Reading the interface of a minibinder for a Dyadobacter response regulator

A phenylalanine flanked by two isoleucines marks the binding site on this target, a response regulator receiver protein from Dyadobacter. The three residues lie where a loop runs into a helix. A neighboring helix adds a tyrosine and a second phenylalanine, and acidic side chains border the hydrophobic surface that they form together.

The target sequence is: MKIFRLAIVENDEDERYFMSEAFKASGEFQILGEFGNGDQLTDWLHGRPAELPEIVLSDLNMPGKNGYDIIRELKVDYPGIAVIATSTSSVVSTREKCISAGAKDFIAKPDIFIAYEAFVKELYQLACRDLGA

The starting binder, 84 residues long, is: MKEFLRAFYLFEKKQYPLIKKFEIFKRALFDKAKELFRRYKANPSLSIKDLIKEYQEVILELAKEEGEKEELRRSAKKFLENFN

The two are predicted to dock like this:
């Protein structure tokens, strides 16, 4: 079983905690960092961590450096990192916009507690497809 | 704080068939759950059972018909009777 190295970028402190706990409970991910905005993520990356994440899961709409900024910057500076975008909006245009910007994939955010289990399973499946090839 | 998440997960799992059947607005429920979590973080001596009762009251408020509320109450009663 492949365990993916994951960094999480989520502006909402509580939702960040909810998804982190769900990822930990799955045993399918090693969380290297949890960040409240894009600036925190890129500052951490520029500090040259001992291990780079394979996946950055990032919310799209955040103050400061947002998910689209992260997608564009990492495509240039860290092309080996798969940025998977997440948003409360599941409309096709949002998915198409983030993919066009360079996101590896898109996943809708949970909208109720019970949805976190399926969210983690879906991310693992995307990771296997997108990075396993 | 993990006990809060587990308790709310289990309660939602119990109520979800009715939440889905009655098309109860999930975003409002999720917003309420975050509010309750923030309160629990600020005061961990709060009863998780009481917070679940508050959460259930929001589910009932969002239900459109008294028949729906009756089913939701019945489902929640069994969960709360067995809550530790």
């Amino acid at each position: 079983m492949k365990i993916f190295r994951l960094a999480i970028v989520e502006n909402d402190e509580d939702e960040r905690y909810f998804m982190s706990e769900a990822f930990k409970a799955s045993g399918e991910f090693q969380i290297l960092g949890e960040f409240g905005n894009g600036d925190q993520l890129t500052d951490w990356l520029h500090g040259r961590p001992a291990e780079l994440p394979e996946i950055v899961l990032s919310d799209l709409n955040m103050p400061g450096k947002n998910g689209y900024d992260i997608i564009r910057e990492l495509k240039v500076d860290y092309p080996g990192i798969a940025v998977i975008a997440t948003s409360t909006s599941s409309v096709v245009s949002t998915r198409e916009k983030c993919i066009s910007a360079g996101a590896k994939d898109f996943i809708a955010k949970p909208d109720i507690f019970i949805a976190y289990e399926a969210f983690v399973k879906e991310l693992y499946q995307l990771a296997c497809r997108d990075l396993g090839a | 704080m993990k006990e809060f998440l587990r308790a709310f997960y289990l309660f939602e799992k119990k109520q979800y068939p009715l939440i889905k059947k009655f098309e109860i607005f999930k975003r409002a429920l999720f917003d309420k759950a975050k509010e309750l979590f923030r309160r629990y973080k600020a005061n961990p001596s709060l009863s998780i059972k009481d917070l679940i009762k508050e959460y259930q009251e929001v589910i009932l408020e969002l239900a459109k018909e008294e028949g729906e509320k009756e089913e939701l109450r019945r489902s929640a009663k069994k969960f709360l009777e067995n809550f530790n």

All structures and outcomes here are computed rather than measured, so every effect on binding should be read as a prediction. The binder meets the target mainly through its first and second helices. Each mutant carries one substitution and is compared with the parent sequence, meaning the best design up to that point.

F8L, in the binder's first helix, ranks far worse than the parent sequence. The original phenylalanine rests against target F113, and the smaller leucine still reaches it. Around that same target ring, binder F4 and A33 lose contact while binder Y9 and F30 gain it. Leucine may disturb how these neighbors fit together, but the contacts do not explain so large a penalty. F8 is kept.

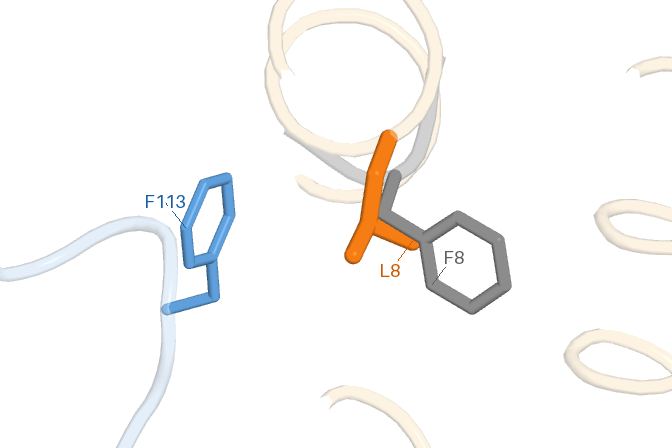
The F8L substitution beside target F113, with the old side chain in gray, the new one in orange and the target in blue. In every panel, a dashed line is a polar contact in that particular model; the discussion ignores those that don't recur across predictions.

With F30R, in the second helix, predicted affinity falls. Binder F30 spans the site, touching target E15 and F18 on one side and D111, I112 and Y116 on the other. Arginine forms a salt bridge with target E15 and stays against D111, but gives up the hydrophobic partners, and binder K34 also loses target F18. The new charge pair seems a poor exchange for a ring fitted among nonpolar side chains, and the substitution is dropped.

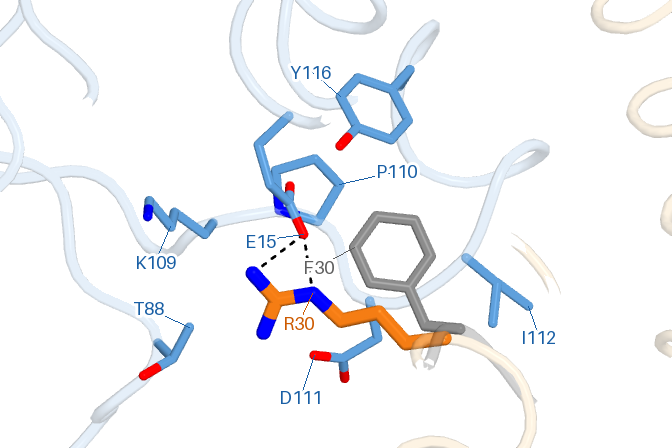
Binder F30R with nearby target residues, including E15, D111, I112 and Y116.

E12F, in the first helix, is predicted to be severely damaging. Binder E12 lies against target I112 and F113 and hydrogen bonds to the backbone of F113 and I114. Backbone NH groups at the start of a helix lack their usual partners, so a carboxylate suits such a spot. Phenylalanine cannot accept those hydrogen bonds, which may be why the model finds no reliable bound arrangement for this mutant.

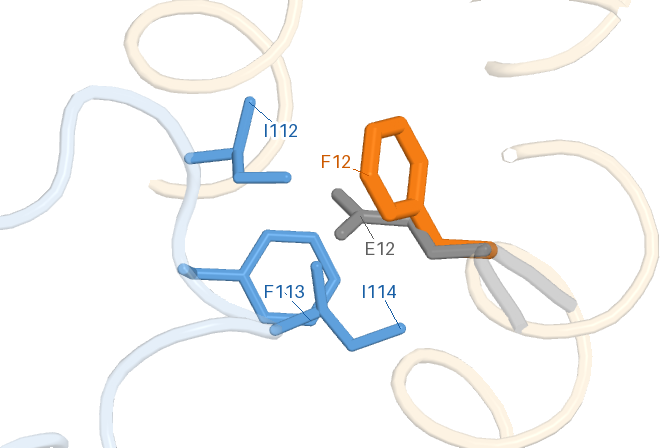
Binder E12F next to target I112, F113 and I114.

The second-helix mutant R38Y is much less likely to bind, by the model. In the parent sequence, R38 makes a salt bridge with target D14 on the acidic border. Tyrosine replaces a flexible, positively charged side chain with a neutral ring, so loss of that pairing is a plausible cause. The mutant's position on the target is too uncertain to say what the tyrosine does.

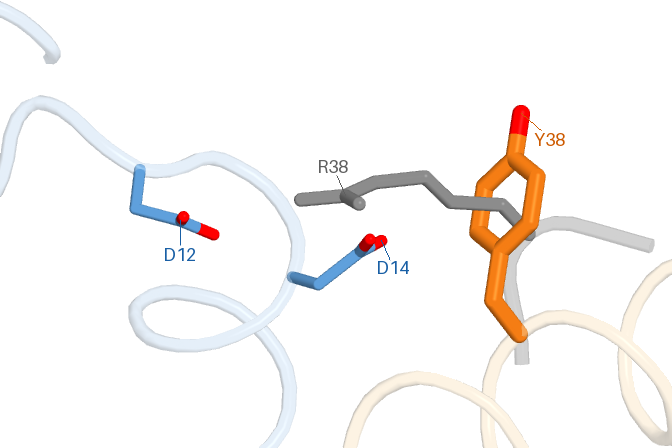
Binder R38Y with target D12 and D14.

A33F, also in the second helix, ranks better. Alanine touches only target F113, whereas phenylalanine reaches both F113 and F18, linking aromatic residues from separate target helices. The ring probably fills space that a methyl group leaves open. Its neighbors adjust: binder Y9 and F30 gain contact with target F113 as binder F4 and F8 lose it, binder E12 settles against target I114, and binder K2 stops packing against target E21. This mutant becomes the parent sequence.

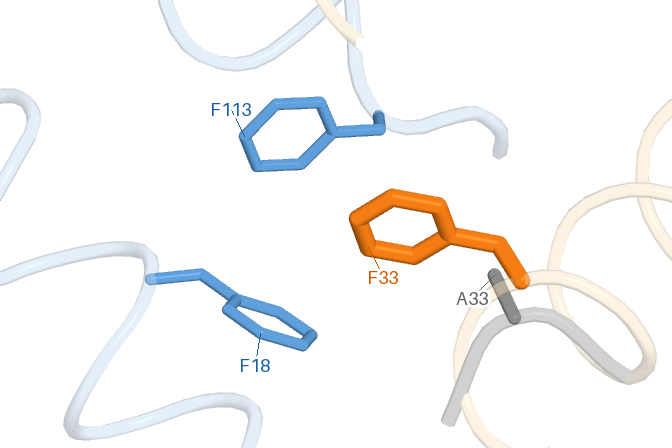
Binder A33F with target F18 and F113.

K26Q, earlier in the second helix, is predicted to be tolerated, ranking about level with the parent sequence. Glutamine keeps the lysine's contacts with target D111 and I112 but cannot form its salt bridge to D111. Binder R27 now pairs with that aspartate, which may compensate, while binder Y9 loses target F113. With no clear gain, K26 stays.

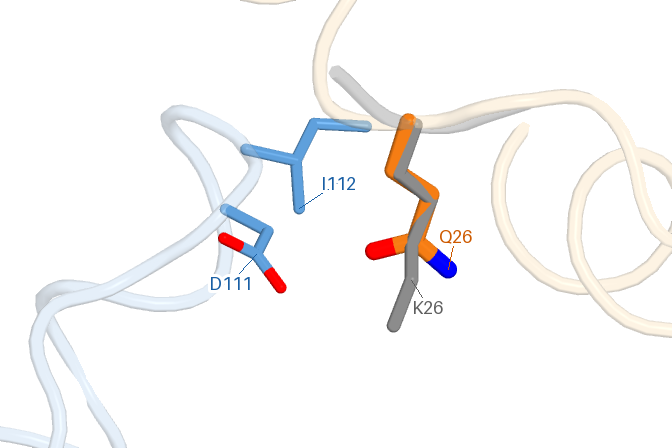
Binder K26Q beside target D111 and I112.

Predicted affinity falls sharply with L5Y, in the first helix. Binder L5 nestles among target Y17, F18 and F113, an aromatic cluster well matched to a compact hydrophobic side chain. The tyrosine mutant cannot be placed on the target with confidence. Its longer, rigid side chain and polar tip may be hard to accommodate here, and leucine is retained.

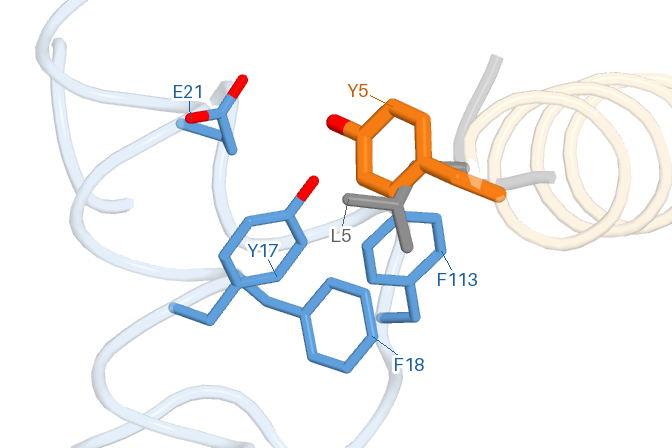
Binder L5Y with target Y17, F18, E21 and F113.

E12R reverses a charge in the first helix and ranks far worse. The parent's glutamate lies along target I112, F113 and I114 and accepts backbone hydrogen bonds, while the arginine mutant yields no dependable complex. Arginine is a hydrogen bond donor, and positive charge is generally unfavorable at the start of a helix. Like phenylalanine, it is probably both too bulky and chemically mismatched.

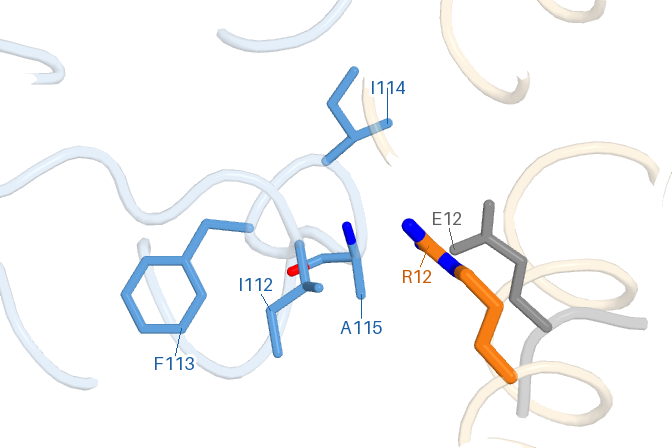
Binder E12R alongside target I112, F113, I114 and A115.

M1P, in the loop leading into the binder's first helix, is predicted to be advantageous. Methionine and proline both lie against target Y17, and the only difference elsewhere is that binder Y9 loses contact with target F113. The contacts therefore offer no clear explanation. Proline often stacks well on aromatic rings and restrains the backbone ahead of a helix, and either property could help. The parent sequence now carries M1P together with A33F.

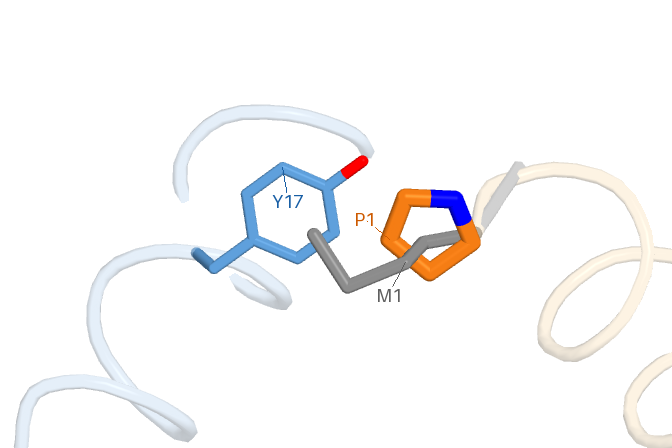
Binder M1P next to target Y17.

Predicted affinity is lower for E12D, which shortens the first-helix glutamate by one carbon. In the current parent sequence, E12 touches target I112, F113 and I114 and hydrogen bonds to the I114 backbone. Aspartate keeps only the packing against I114, and binder Y16 loses target I112. Since the charge is unchanged, the result suggests that the carboxylate also needs enough reach.

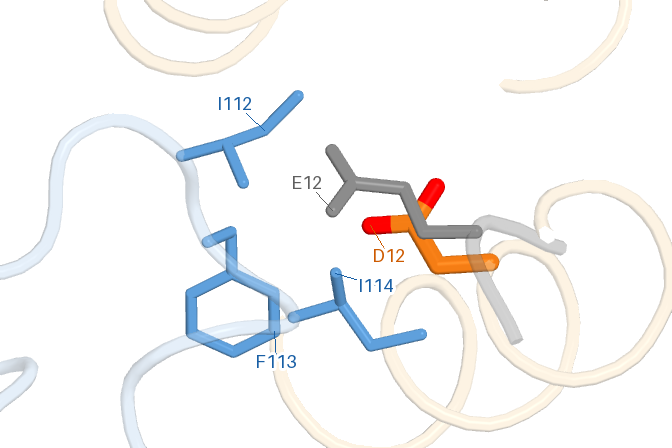
Binder E12D with target I112, F113 and I114.

F37L, in the second helix, is predicted to be strongly damaging. Binder F37 covers target D14, Y17 and F18 along one face of a helix, whereas leucine reaches only F18. Binder R38 gains packing against target D14, but the salt bridge from binder K26 to target D111 disappears. Hydrophobicity alone appears insufficient at this position, where the breadth of the ring probably matters. F37 remains.

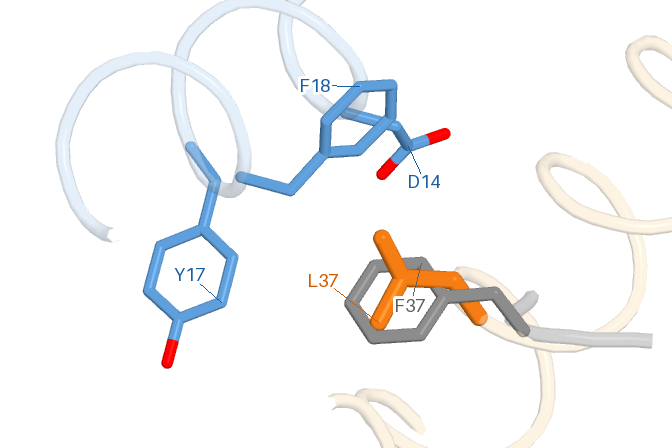
Binder F37L beside target D14, Y17 and F18.

L29Y, another second-helix substitution, ranks far worse. Leucine only grazes target I112, and tyrosine makes fuller contact with it. The binder also gains Y9 packing against target F113, an E12 hydrogen bond to that residue's backbone, and an R27 salt bridge to target E15. However, binder K26 loses both its packing and its salt bridge with target D111, and binder P1 leaves target Y17. The larger ring may shift the fit across the interface, so that the new contacts come at the expense of more useful ones. L29 is kept.

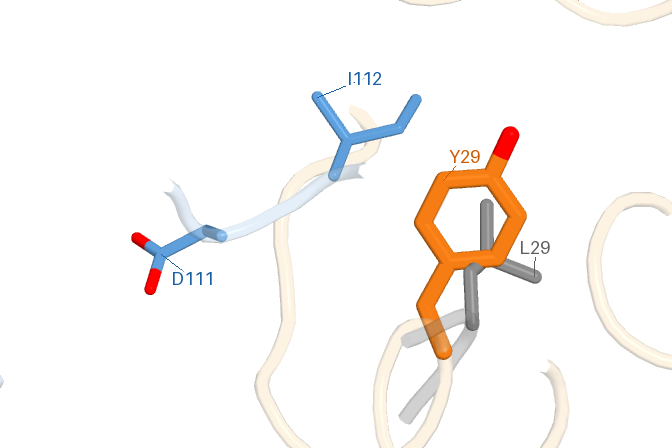
Binder L29Y with target D111 and I112.

F30Y leaves predicted affinity essentially unchanged. From the second helix, tyrosine preserves the phenylalanine's packing against target D111, I112, F113 and Y116. It adds hydrogen bonds to target E15 and Y116 but no longer packs against E15 or F18, and these changes may cancel. Taken with F30R, this suggests that the aromatic ring is the useful feature. The parent sequence keeps F30.

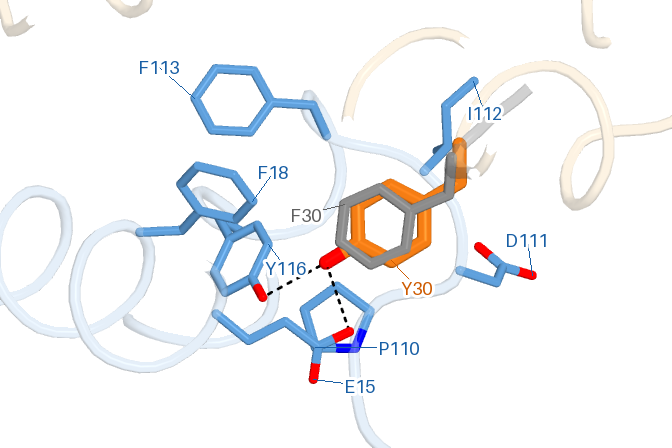
Binder F30Y among target residues including E15, F18, D111, I112, F113 and Y116.

The model makes K41Y, farther along the second helix, less likely to bind. Binder K41 forms a salt bridge with target D14, while tyrosine finds no lasting partner on the target. Added packing between binder R38 and target D14 apparently does not make up the difference. As with R38Y, this acidic edge seems to prefer a positive charge to a neutral ring, and the lysine stays.

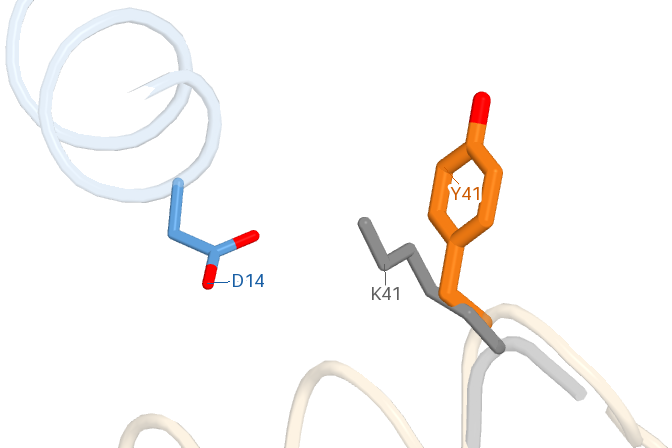
Binder K41Y with target D14.

E12M, in the first helix, ranks worse than the parent sequence. Methionine is close to glutamate in length and still touches target F113 and I114, but the hydrogen bond to the I114 backbone is gone. Target I112 also loses contact with both this position and binder I19. A similar shape seems to do only part of the glutamate's job.

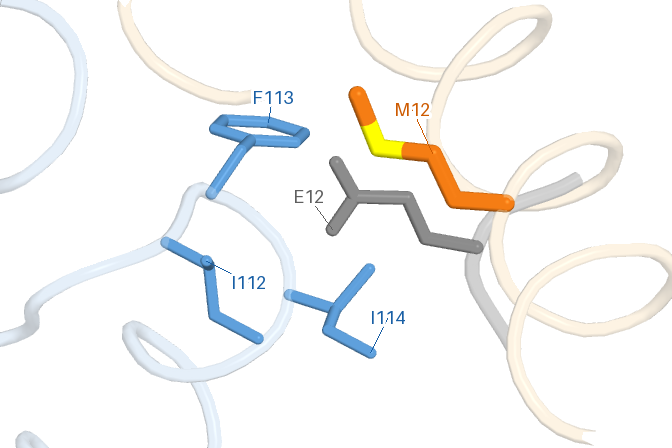
Binder E12M beside target I112, F113 and I114.

For E12Y, at the same position, predicted affinity is much lower. The model gives no trustworthy placement to compare with the glutamate's packing along target I112 to I114 and its backbone hydrogen bond. The result echoes E12F, suggesting that a hydroxyl on a bulky ring cannot stand in for the carboxylate.

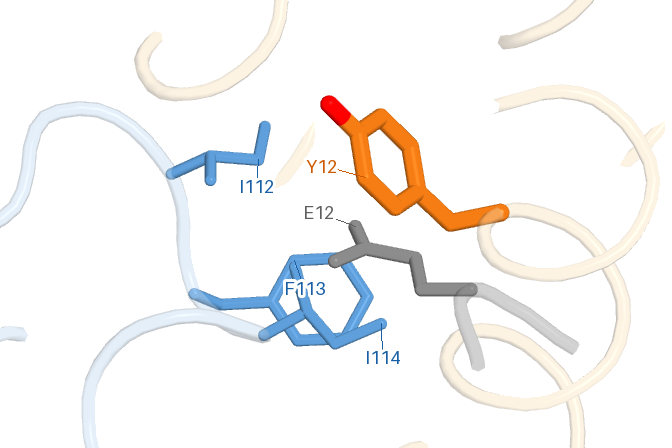
Binder E12Y with target I112, F113 and I114.

R27K, a charge-preserving substitution in the second helix, is predicted to be damaging. Arginine merely brushes target T88 and D111, and lysine holds no consistent contact. Elsewhere, binder L29 gains target I112 as binder E12 and I19 lose it, and binder K2 loses its salt bridge to target E21. The arginine's own light contacts explain little, so the effect may be indirect, through the seating of the first helix. R27 is retained.

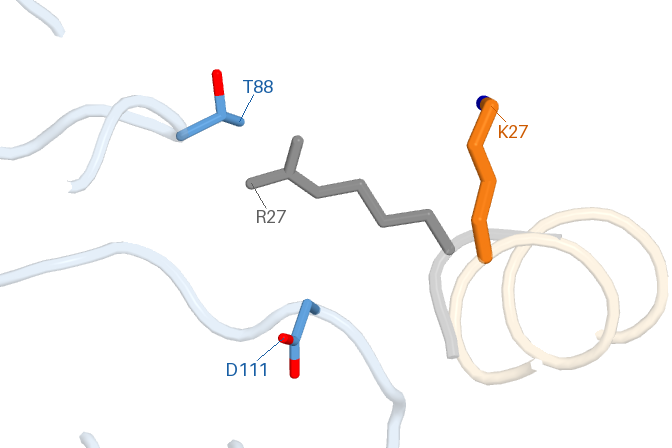
Binder R27K near target T88 and D111.

E12A trims the first-helix glutamate to a methyl group and ranks far worse. Alanine touches only target F113, giving up I112, I114 and the backbone hydrogen bond. Binder F8 and Y16 gain contact with target F113, but binder L5 loses it and binder I19 loses target I112. Excess bulk cannot account for this result, so glutamate probably contributes through its length and its hydrogen bonding together.

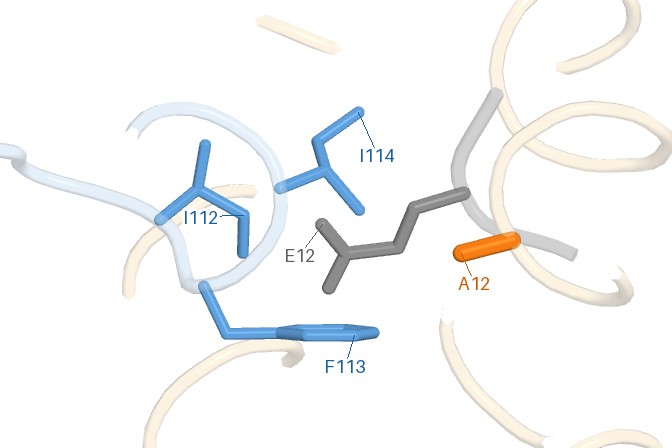
Binder E12A next to target I112, F113 and I114.

The best design overall carries M1P and A33F. It ranks far better than the starting binder, and its interface is predicted with confidence.

Its sequence is: PKEFLRAFYLFEKKQYPLIKKFEIFKRALFDKFKELFRRYKANPSLSIKDLIKEYQEVILELAKEEGEKEELRRSAKKFLENFN

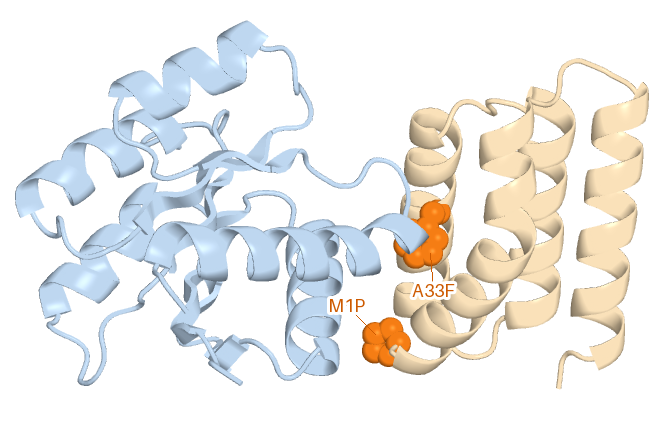
The whole final complex, with the target in pale blue, the binder in pale orange and the side chains changed by M1P and A33F as orange spheres.

The predictions favor a binder that covers target Y17, F18 and F113 with closely fitted hydrophobic side chains: leucine at binder position 5, phenylalanine at 33 and 37, and phenylalanine or tyrosine at 30. Proline is preferred to methionine at position 1. Size has to be judged position by position, since enlarging binder A33 helps, while tyrosine at 5 or 29 and leucine at 8 or 37 all bring large predicted losses.

Among the polar positions, the predictions favor glutamate at binder position 12, where it reaches the backbone of target I114. Aspartate and methionine rank worse there, and alanine, arginine, phenylalanine and tyrosine far worse. Toward the acidic border, they favor binder R38 and K41 facing target D14, and arginine over lysine at 27, while position 26 tolerates glutamine. Binder K2 and K34 also form modeled salt bridges, though no mutant tests them. The changes to avoid, by the model, are those that shrink the rings over the hydrophobic center, remove the glutamate's backbone hydrogen bond, or replace the positive charges facing target D14 with neutral rings.